The target is a bacterial protein containing a DUF2795 domain. The site in question is a largely helical surface, bordered by a short stretch of strand and a proline-rich loop near the N-terminus.

Target sequence: MPEFYPPEPESDKKYPFGTKAILSVFKETKFPITRQEILQNYGNKEVEYKTGETMKVSEIFGDTKVDKFNSPDDLVQVFHEKLSQQ

Starting minibinder, 88 residues long: MSAKEKLRELLEKFSKDPSIENFREIMYFLYYNGGFDEEIIYMDYVRKNPDKFRSLLRRLEEEGIFEDEKYKEAASIALHLIRVALNQ

Computed backbone of the complex, before any changes:
């Protein structure tokens, strides 16, 4: 039976990227949170969404039609919707 | 092998054998190596296999896979992505 262990990382990166990066920014956040509060409190935070590429939280959430985020899932949804438009 | 190619290989392995063990391998790969592009590949696979992943979620809850601290954060990310994929 093969031993189940985490795969070795393919790079030396030791900081979060992708969805874990966006959720790391919001780990102390109480939900629900509004888009306005996100922009005011987190807008200048940078998120590495893939190796070597960042966006600010304000760039991710600034022009979404979603005004209220009830859970981390709502953040992830908007994050992926925004990046799919790129 | 790129991260995208490795993820597709792991998804193919899971397609042939949808065990909890093979899902854990995907989960850890996404956690340590996955950025936006890999997350999209995974979510597209989830959207194409919705009943499989609803069934998987029930099995994961029954078997207590998320009790181990080693797996907890990786599992949380993978589950957020499943829920988002299936609610669209």
């Amino acid at each position: 039976m093969p031993e189940f262990y985490p795969p070795e990382p393919e790079s030396d990166k030791k900081y979060p990227f992708g969805t874990k990066a966006i959720l790391s920014v919001f780990k102390e956040t109480k939900f629900p949170i509004t888009r306005q509060e996100i922009l005011q409190n987190y807008g200048n935070k940078e998120v590495e969404y893939k190796t070597g590429e960042t966006m600010k939280v304000s760039e991710i959430f600034g022009d979404t039609k979603v005004d209220k985020f009830n859970s981390p899932d709502d953040l992830v949804q908007v994050f992926h919707e925004k990046l799919s438009q790129q | 092998m790129s991260a995208k190619e490795k993820l597709r290989e792991l998804l193919e392995k899971f397609s042939k054998d949808p065990s909890i063990e093979n899902f854990r391998e995907i989960m850890y790969f996404l956690y340590y190596n996955g950025g936006f592009d890999e997350e999209i590949i995974y979510m597209d696979y989830v959207r194409k296999n919705p009943d499989k992943f609803r069934s998987l979620l029930r099995r994961l809850e029954e078997e207590g896979i998320f009790e181990d601290e080693k797996y907890k954060e990786a599992a949380s990310i993978a589950l957020h992505l499943i829920r988002v994929a299936l609610n669209q």

Every structure and outcome here is computed, so each verdict reflects a prediction and not a laboratory measurement.

At the start, binder helix 2 lies along target P6, P9 and K20. Helix 3 places F36 against target Y49 and E39 between target T19 and H80, while helix 5 covers target T19, K20 and the region from P72 to H80. Each candidate is built on the incumbent, the best design so far, and its edits carry forward only if it becomes the new incumbent.

The first candidate is M1S/F53M. Neither M1, at the binder's N-terminus, nor F53, in helix 4, has a lasting contact with the target. The prediction flags a possible affinity gain, and the candidate becomes the incumbent. The new residues also stay off the target, although binder Y71 now rests against target P6. The effect may be indirect, and it cannot be assigned to either edit alone.

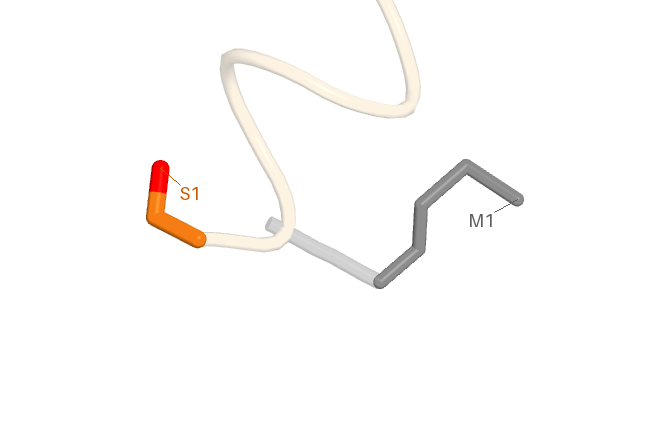
M1S, with the old binder overlaid on the new pose, the old side chain gray and the new one orange; target residues, blue in close-ups, are too distant to appear here. In every panel, a dashed line is a polar contact in that particular model; the text goes by what most predictions agree on, which may be fewer bonds.

In E39Q/L81R, the original E39 nestles against target G18, T19 and H80, hydrogen bonding to T19, its backbone and H80. Binder L81 also touches target T19 and H80. Predicted engagement of the target wanes sharply, and no reliable bound arrangement emerges. Glutamine may spoil the hydrogen bonding by replacing an acceptor oxygen with a donor group, or arginine may crowd the same spot.

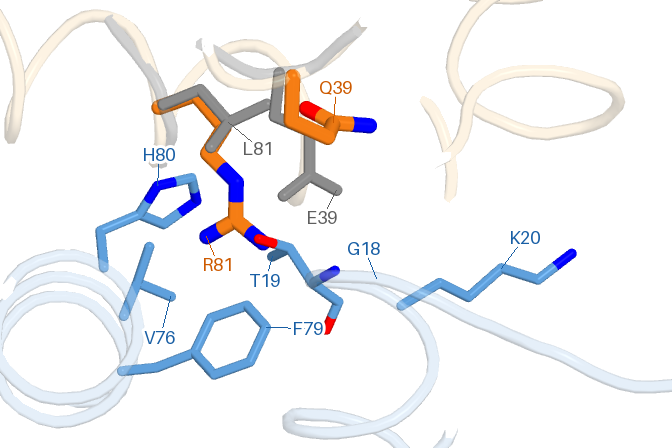
E39Q/L81R overlaid on the earlier pose, near target G18, T19, K20, V76, F79 and H80.

K70L/R83K edits helix 5, where K70 lies against target Y5 and R83 forms a salt bridge with target D73. Following these edits, the modelled complex shows greatly impaired binding. L70 leaves Y5, K83 touches D73 without the salt bridge, and binder L81 loses target H80. Loosening the helix at both ends plausibly accounts for the loss.

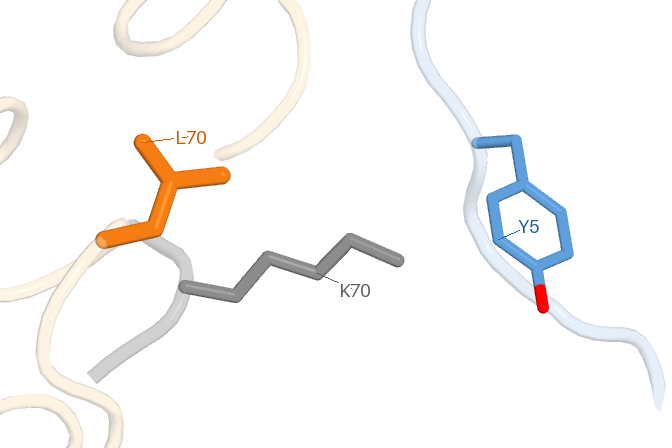
K70L beside target Y5.

I77N/N87S replaces an isoleucine seated on target T19 and K20 and an asparagine that only grazes target Q77. The variant is expected to leave the binder far less able to bind. N77 touches K20 and hydrogen bonds to its backbone but gives up T19, and the salt bridges from binder D37 and R83 disappear. A new hydrogen bond may be poor compensation for a nonpolar fit.

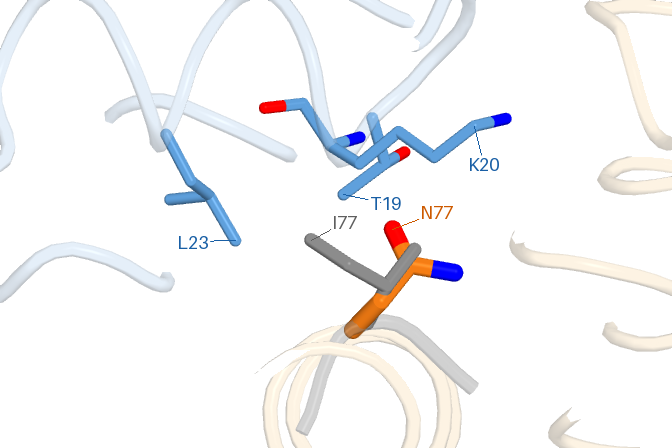
I77N with target T19, K20 and L23.

E21D/R83K shortens E21, which skims target F4, and again replaces the arginine paired with target D73. If these edits are introduced, the computed verdict for binding is impairment. D21 makes no lasting contact. K83 keeps the salt bridge this time, but binder V84 loses D73 and binder K70 loses target Y5. Charge alone may not reproduce arginine's broad, flat end group, though R83K is not tested by itself.

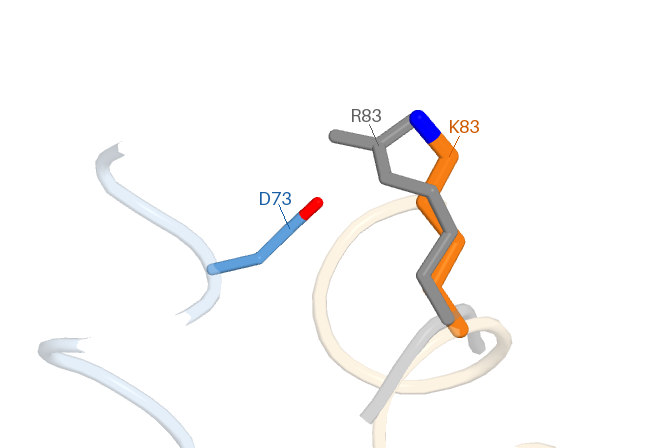
R83K next to target D73.

E21G/F36L removes the same light touch on target F4 and edits F36, which sits among target Y49, H80 and L83 and shares a backbone hydrogen bond with Y49. The prediction flags a possible large affinity loss. L36 retains only L83, G21 is out of contact, and binder Y71 leaves target P6. The aromatic ring probably fills this space and positions the backbone, while glycine could also destabilize helix 2.

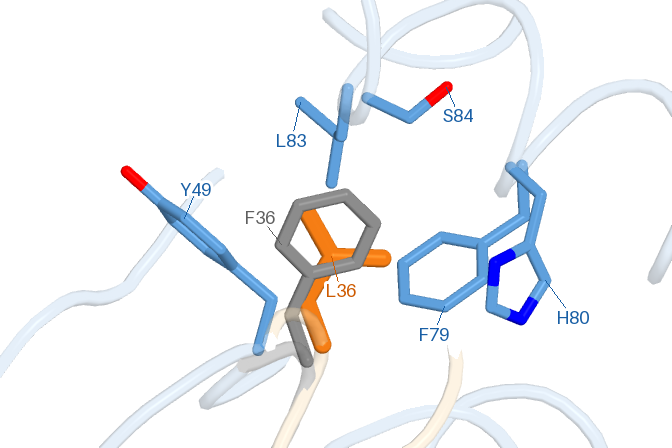
F36L among target Y49, F79, H80, L83 and S84.

D37E/I65V lengthens the aspartate that pairs with target K50 and trims a loop residue with no regular target contact. Engagement is predicted to wane. E37 keeps the salt bridge and also lies against K50, while V65 remains off the target. The contacts do not explain this result.

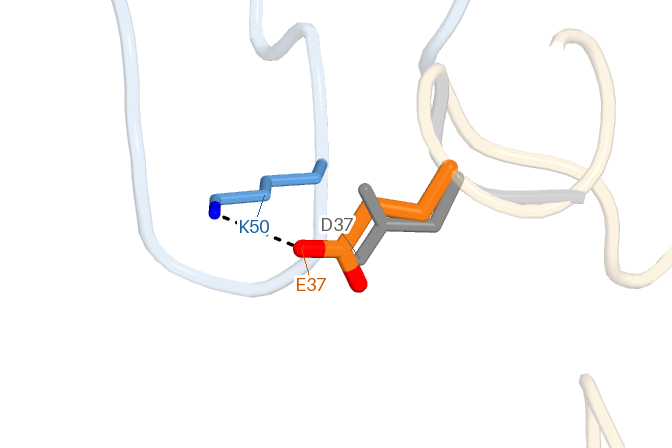
D37E alongside target K50.

Y31W/E39I changes a tyrosine that touches target K20, with a backbone hydrogen bond, and the glutamate bonded to target T19 and H80. With both in place, predicted binding is severely impaired, and the binder cannot be placed with confidence. An isoleucine side chain cannot form glutamate's hydrogen bonds, which is a likely cause, although tryptophan's bulk may contribute.

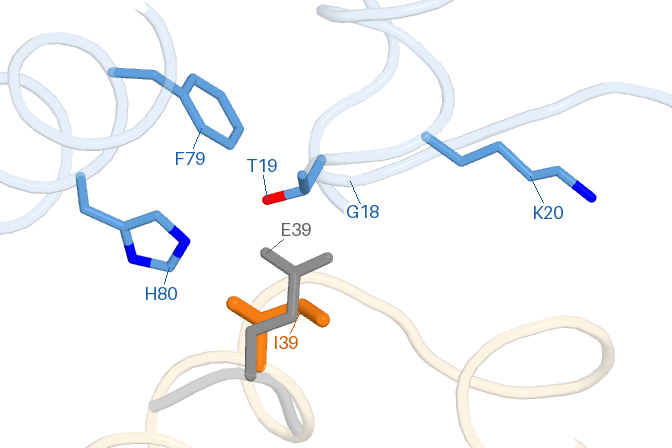
E39I superimposed on the earlier pose, with target G18, T19, K20, F79 and H80.

In N33V/D68P, the old N33 brushes target P9, E10 and F17, and the loop residue D68 has no stable target partner. The variant is expected to be much less able to bind. V33 makes no lasting contact. P68 meets target Y5, but binder K70 loses that contact and binder H80 loses target L23. Proline may redirect the loop leading into helix 5, and valine may suit helix 2 poorly.

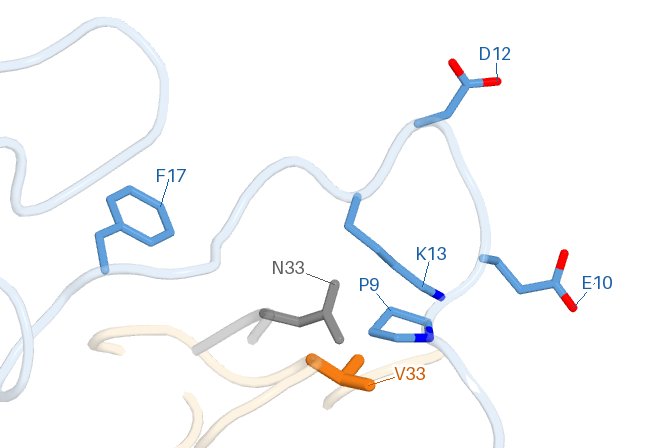
N33V near target P9, E10, D12, K13 and F17.

M43I/I77L exchanges nonpolar side chains at M43, which touches target H80, and I77, which touches target T19 and K20. The computed verdict for binding is strong impairment. Both new residues keep those partners, yet binder K70, Y71 and L81 lose target Y5, P6 and H80, respectively. Shape seems to matter here, since moving a branch point can disturb neighbouring contacts even when the chemistry is conserved.

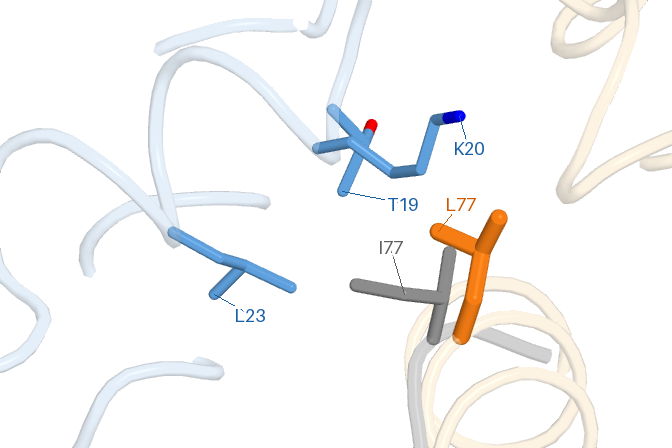
I77L with target T19, K20 and L23.

Y32F/D37L takes the hydroxyl from Y32, which rests on target P9, and the charge from D37, the partner of target K50. A possible large affinity loss is flagged in the prediction. F32 reaches target P6 as well as P9, but L37 has no lasting contact and the binder shifts position. Loss of the salt bridge is a reasonable suspect, though the two edits cannot be separated.

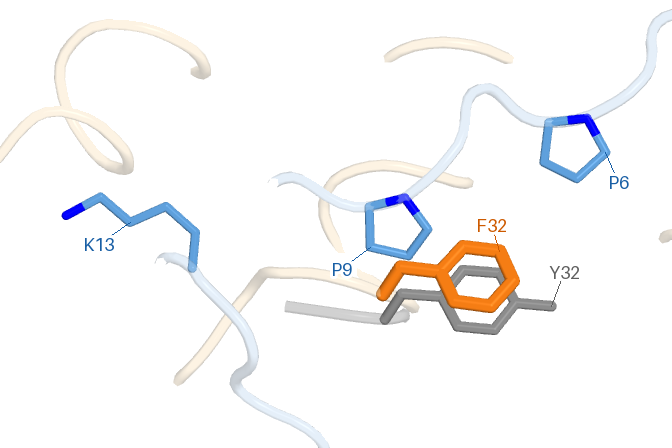
Y32F near target P6, P9 and K13.

I40E/N87R edits two residues on the fringe of the interface: I40 skims target H80 and S84, and N87 skims target Q77. Predicted engagement intensifies, and this candidate becomes the incumbent. E40 lies against target H80 and hydrogen bonds to it. R87 runs along target D73 and Q77, hydrogen bonds to Q77 and forms a salt bridge with target D74. Binder F36 gains target S84, while binder Y71 and L81 release target P6 and T19. The likely benefit is that long, charged side chains turn near misses into complementary polar contacts.

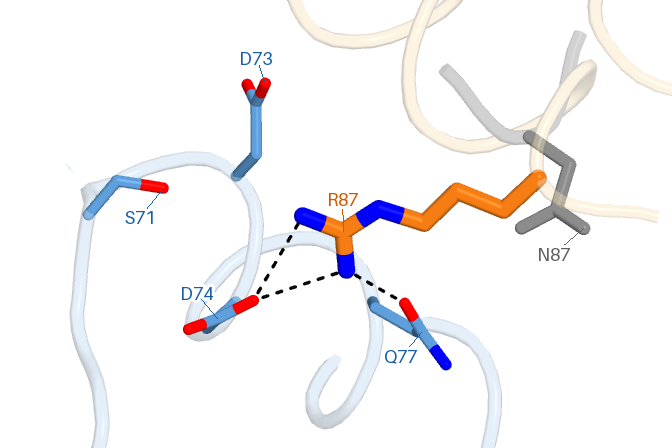
N87R with target S71, D73, D74 and Q77.

Y28L/G35R replaces the ring lying on target P6 and a loop glycine just within reach of target F17, G18, Y49 and K50. Following these edits, the modelled complex shows impaired binding. R35 contacts target F17, K50 and T51, with a hydrogen bond to T51. However, L28 leaves P6, binder Y32 and K70 lose target P9 and Y5, and the salt bridge from binder D37 breaks. Arginine may win its contacts at the expense of established ones.

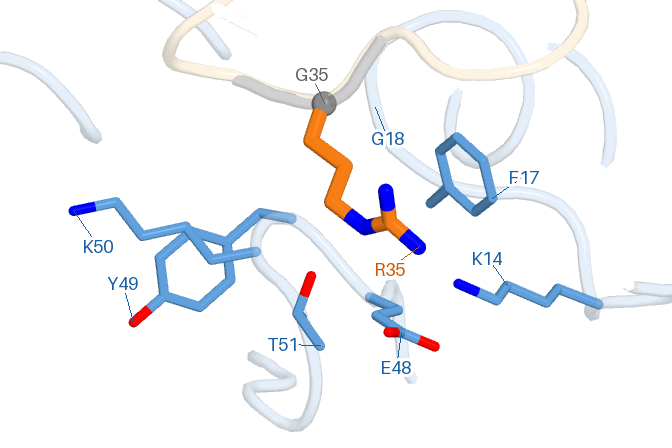
G35R among target K14, F17, G18, E48, Y49, K50 and T51.

Y31P/G34F alters the tyrosine at target K20 and a loop glycine that grazes target F17 and G18. The variant is predicted to leave the binder less able to bind. P31 still touches K20 but lacks the backbone hydrogen bond, and F34 hardly reaches F17. Binder K70 trades target Y5 for a salt bridge with target E8, while binder E25 and E73 pick up target F4 and K20. Backbone strain near the end of helix 2 may outweigh these additions.

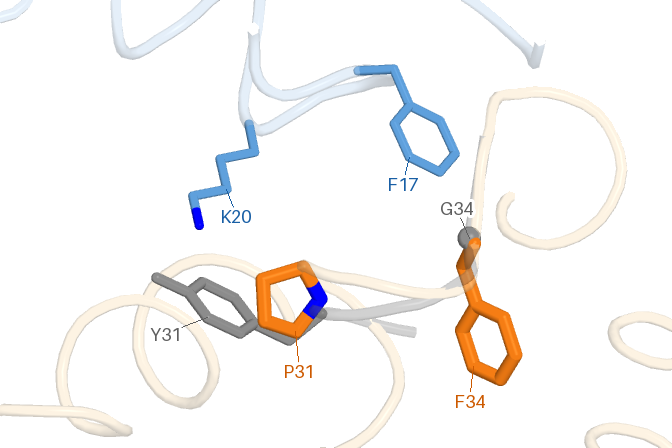
Y31P/G34F beside target F17 and K20.

Y42L/I77V combines an edit at Y42, which has no regular target contact, with a shortening of the isoleucine on target T19 and K20. The computed verdict for binding is essentially no change, so the incumbent stays. L42 remains off the target, and V77 keeps only T19. Valine shares isoleucine's nonpolar, beta-branched shape, which may explain why this candidate fares better than those carrying leucine or asparagine here.

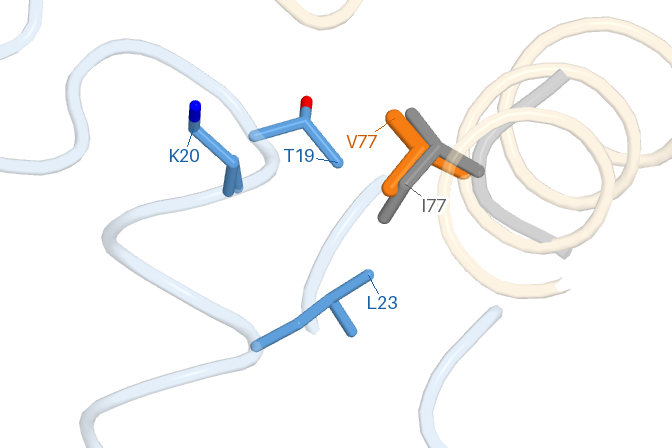
I77V with target T19, K20 and L23.

E39Y/E40A replaces both glutamates that hydrogen bond to target H80, with E39 also holding target T19. The prediction flags a possible steep fall in affinity and offers no dependable pose. Neither replacement has a carboxylate, so the polar network probably fails, and tyrosine may also be too large for the space.

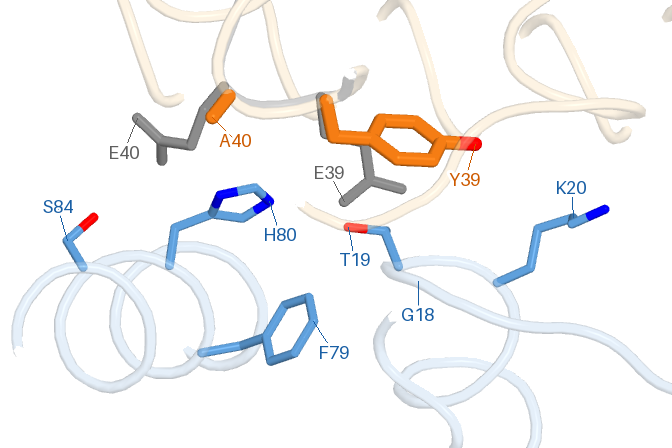
E39Y/E40A overlaid on the earlier pose, with target G18, T19, K20, F79, H80 and S84.

E39H/R87K puts histidine in place of the glutamate at target T19 and H80, and lysine in place of the arginine spanning target D73, D74 and Q77. Modelled engagement wanes drastically, leaving the binder's placement uncertain. Histidine can form hydrogen bonds, but presumably lacks the charge and geometry needed here. The lysine's share of the loss is unknown.

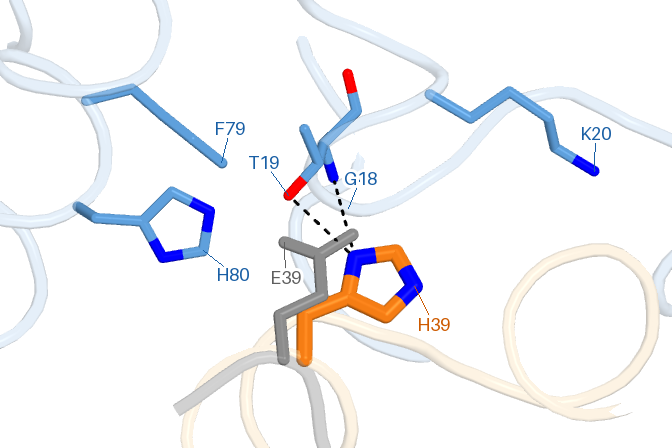
E39H near target G18, T19, K20, F79 and H80.

Y28I/E40D removes the ring on target P6 and shortens the glutamate bonded to target H80. Following these edits, predicted binding is about unchanged, and the incumbent is kept. I28 leaves P6, D40 only brushes target H80 and S84, and binder F36 loses S84. These contacts therefore seem dispensable. That suggests, without isolating either edit, that N87R matters more than I40E in their joint gain, and G35R more than Y28L in their joint loss.

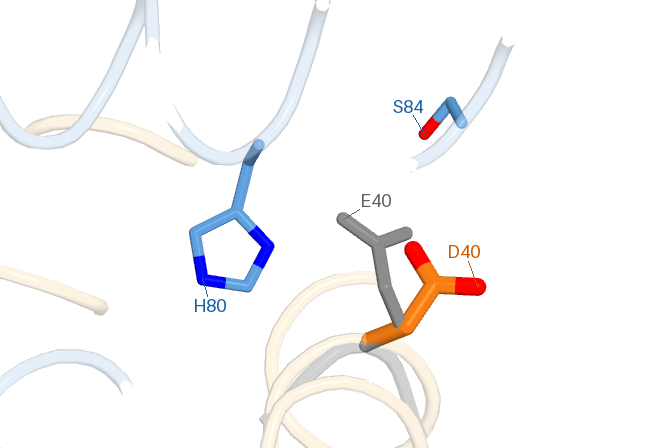
E40D beside target H80 and S84.

The best design overall carries M1S/I40E/F53M/N87R. It has a confidently modelled interface and is predicted to bind far better than the starting design.

Final sequence: SSAKEKLRELLEKFSKDPSIENFREIMYFLYYNGGFDEEEIYMDYVRKNPDKMRSLLRRLEEEGIFEDEKYKEAASIALHLIRVALRQ

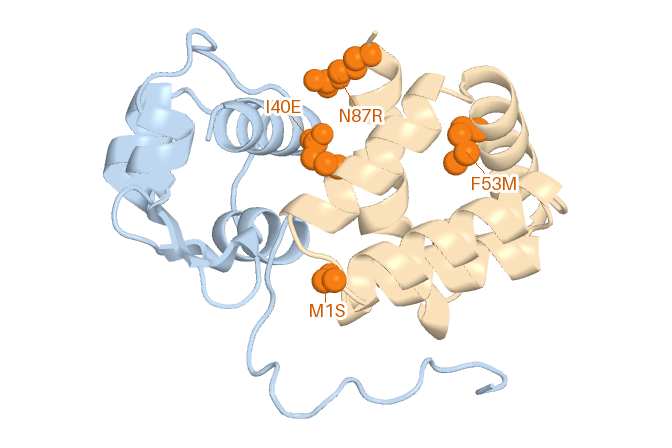
The final complex, with the target pale blue, the binder pale orange and the side chains that differ from the start shown as orange spheres.

Because the edits come in pairs, the preferences at individual positions are inferences. The predictions most consistently favor glutamate at binder position 39, hydrogen bonding to target T19 and H80, since every candidate that replaces it loses a reliable pose. Nearby on helix 3, they favor phenylalanine at 36 against target Y49, H80 and L83, and aspartate at 37 opposite target K50. Position 40 accepts either acidic residue.

On binder helix 5, the predictions favor a beta-branched nonpolar residue at 77 against target T19, and arginines at 83 and 87 facing the acidic target residues D73 and D74. They also favor keeping binder Y31 on target K20 and binder K70 on target Y5, whereas binder positions 28 and 42 appear more forgiving. The changes to avoid are removing the charge at 37 or 39, putting proline or bulky residues around the turn after helix 2, and adding new contacts that displace those already holding the binder in place.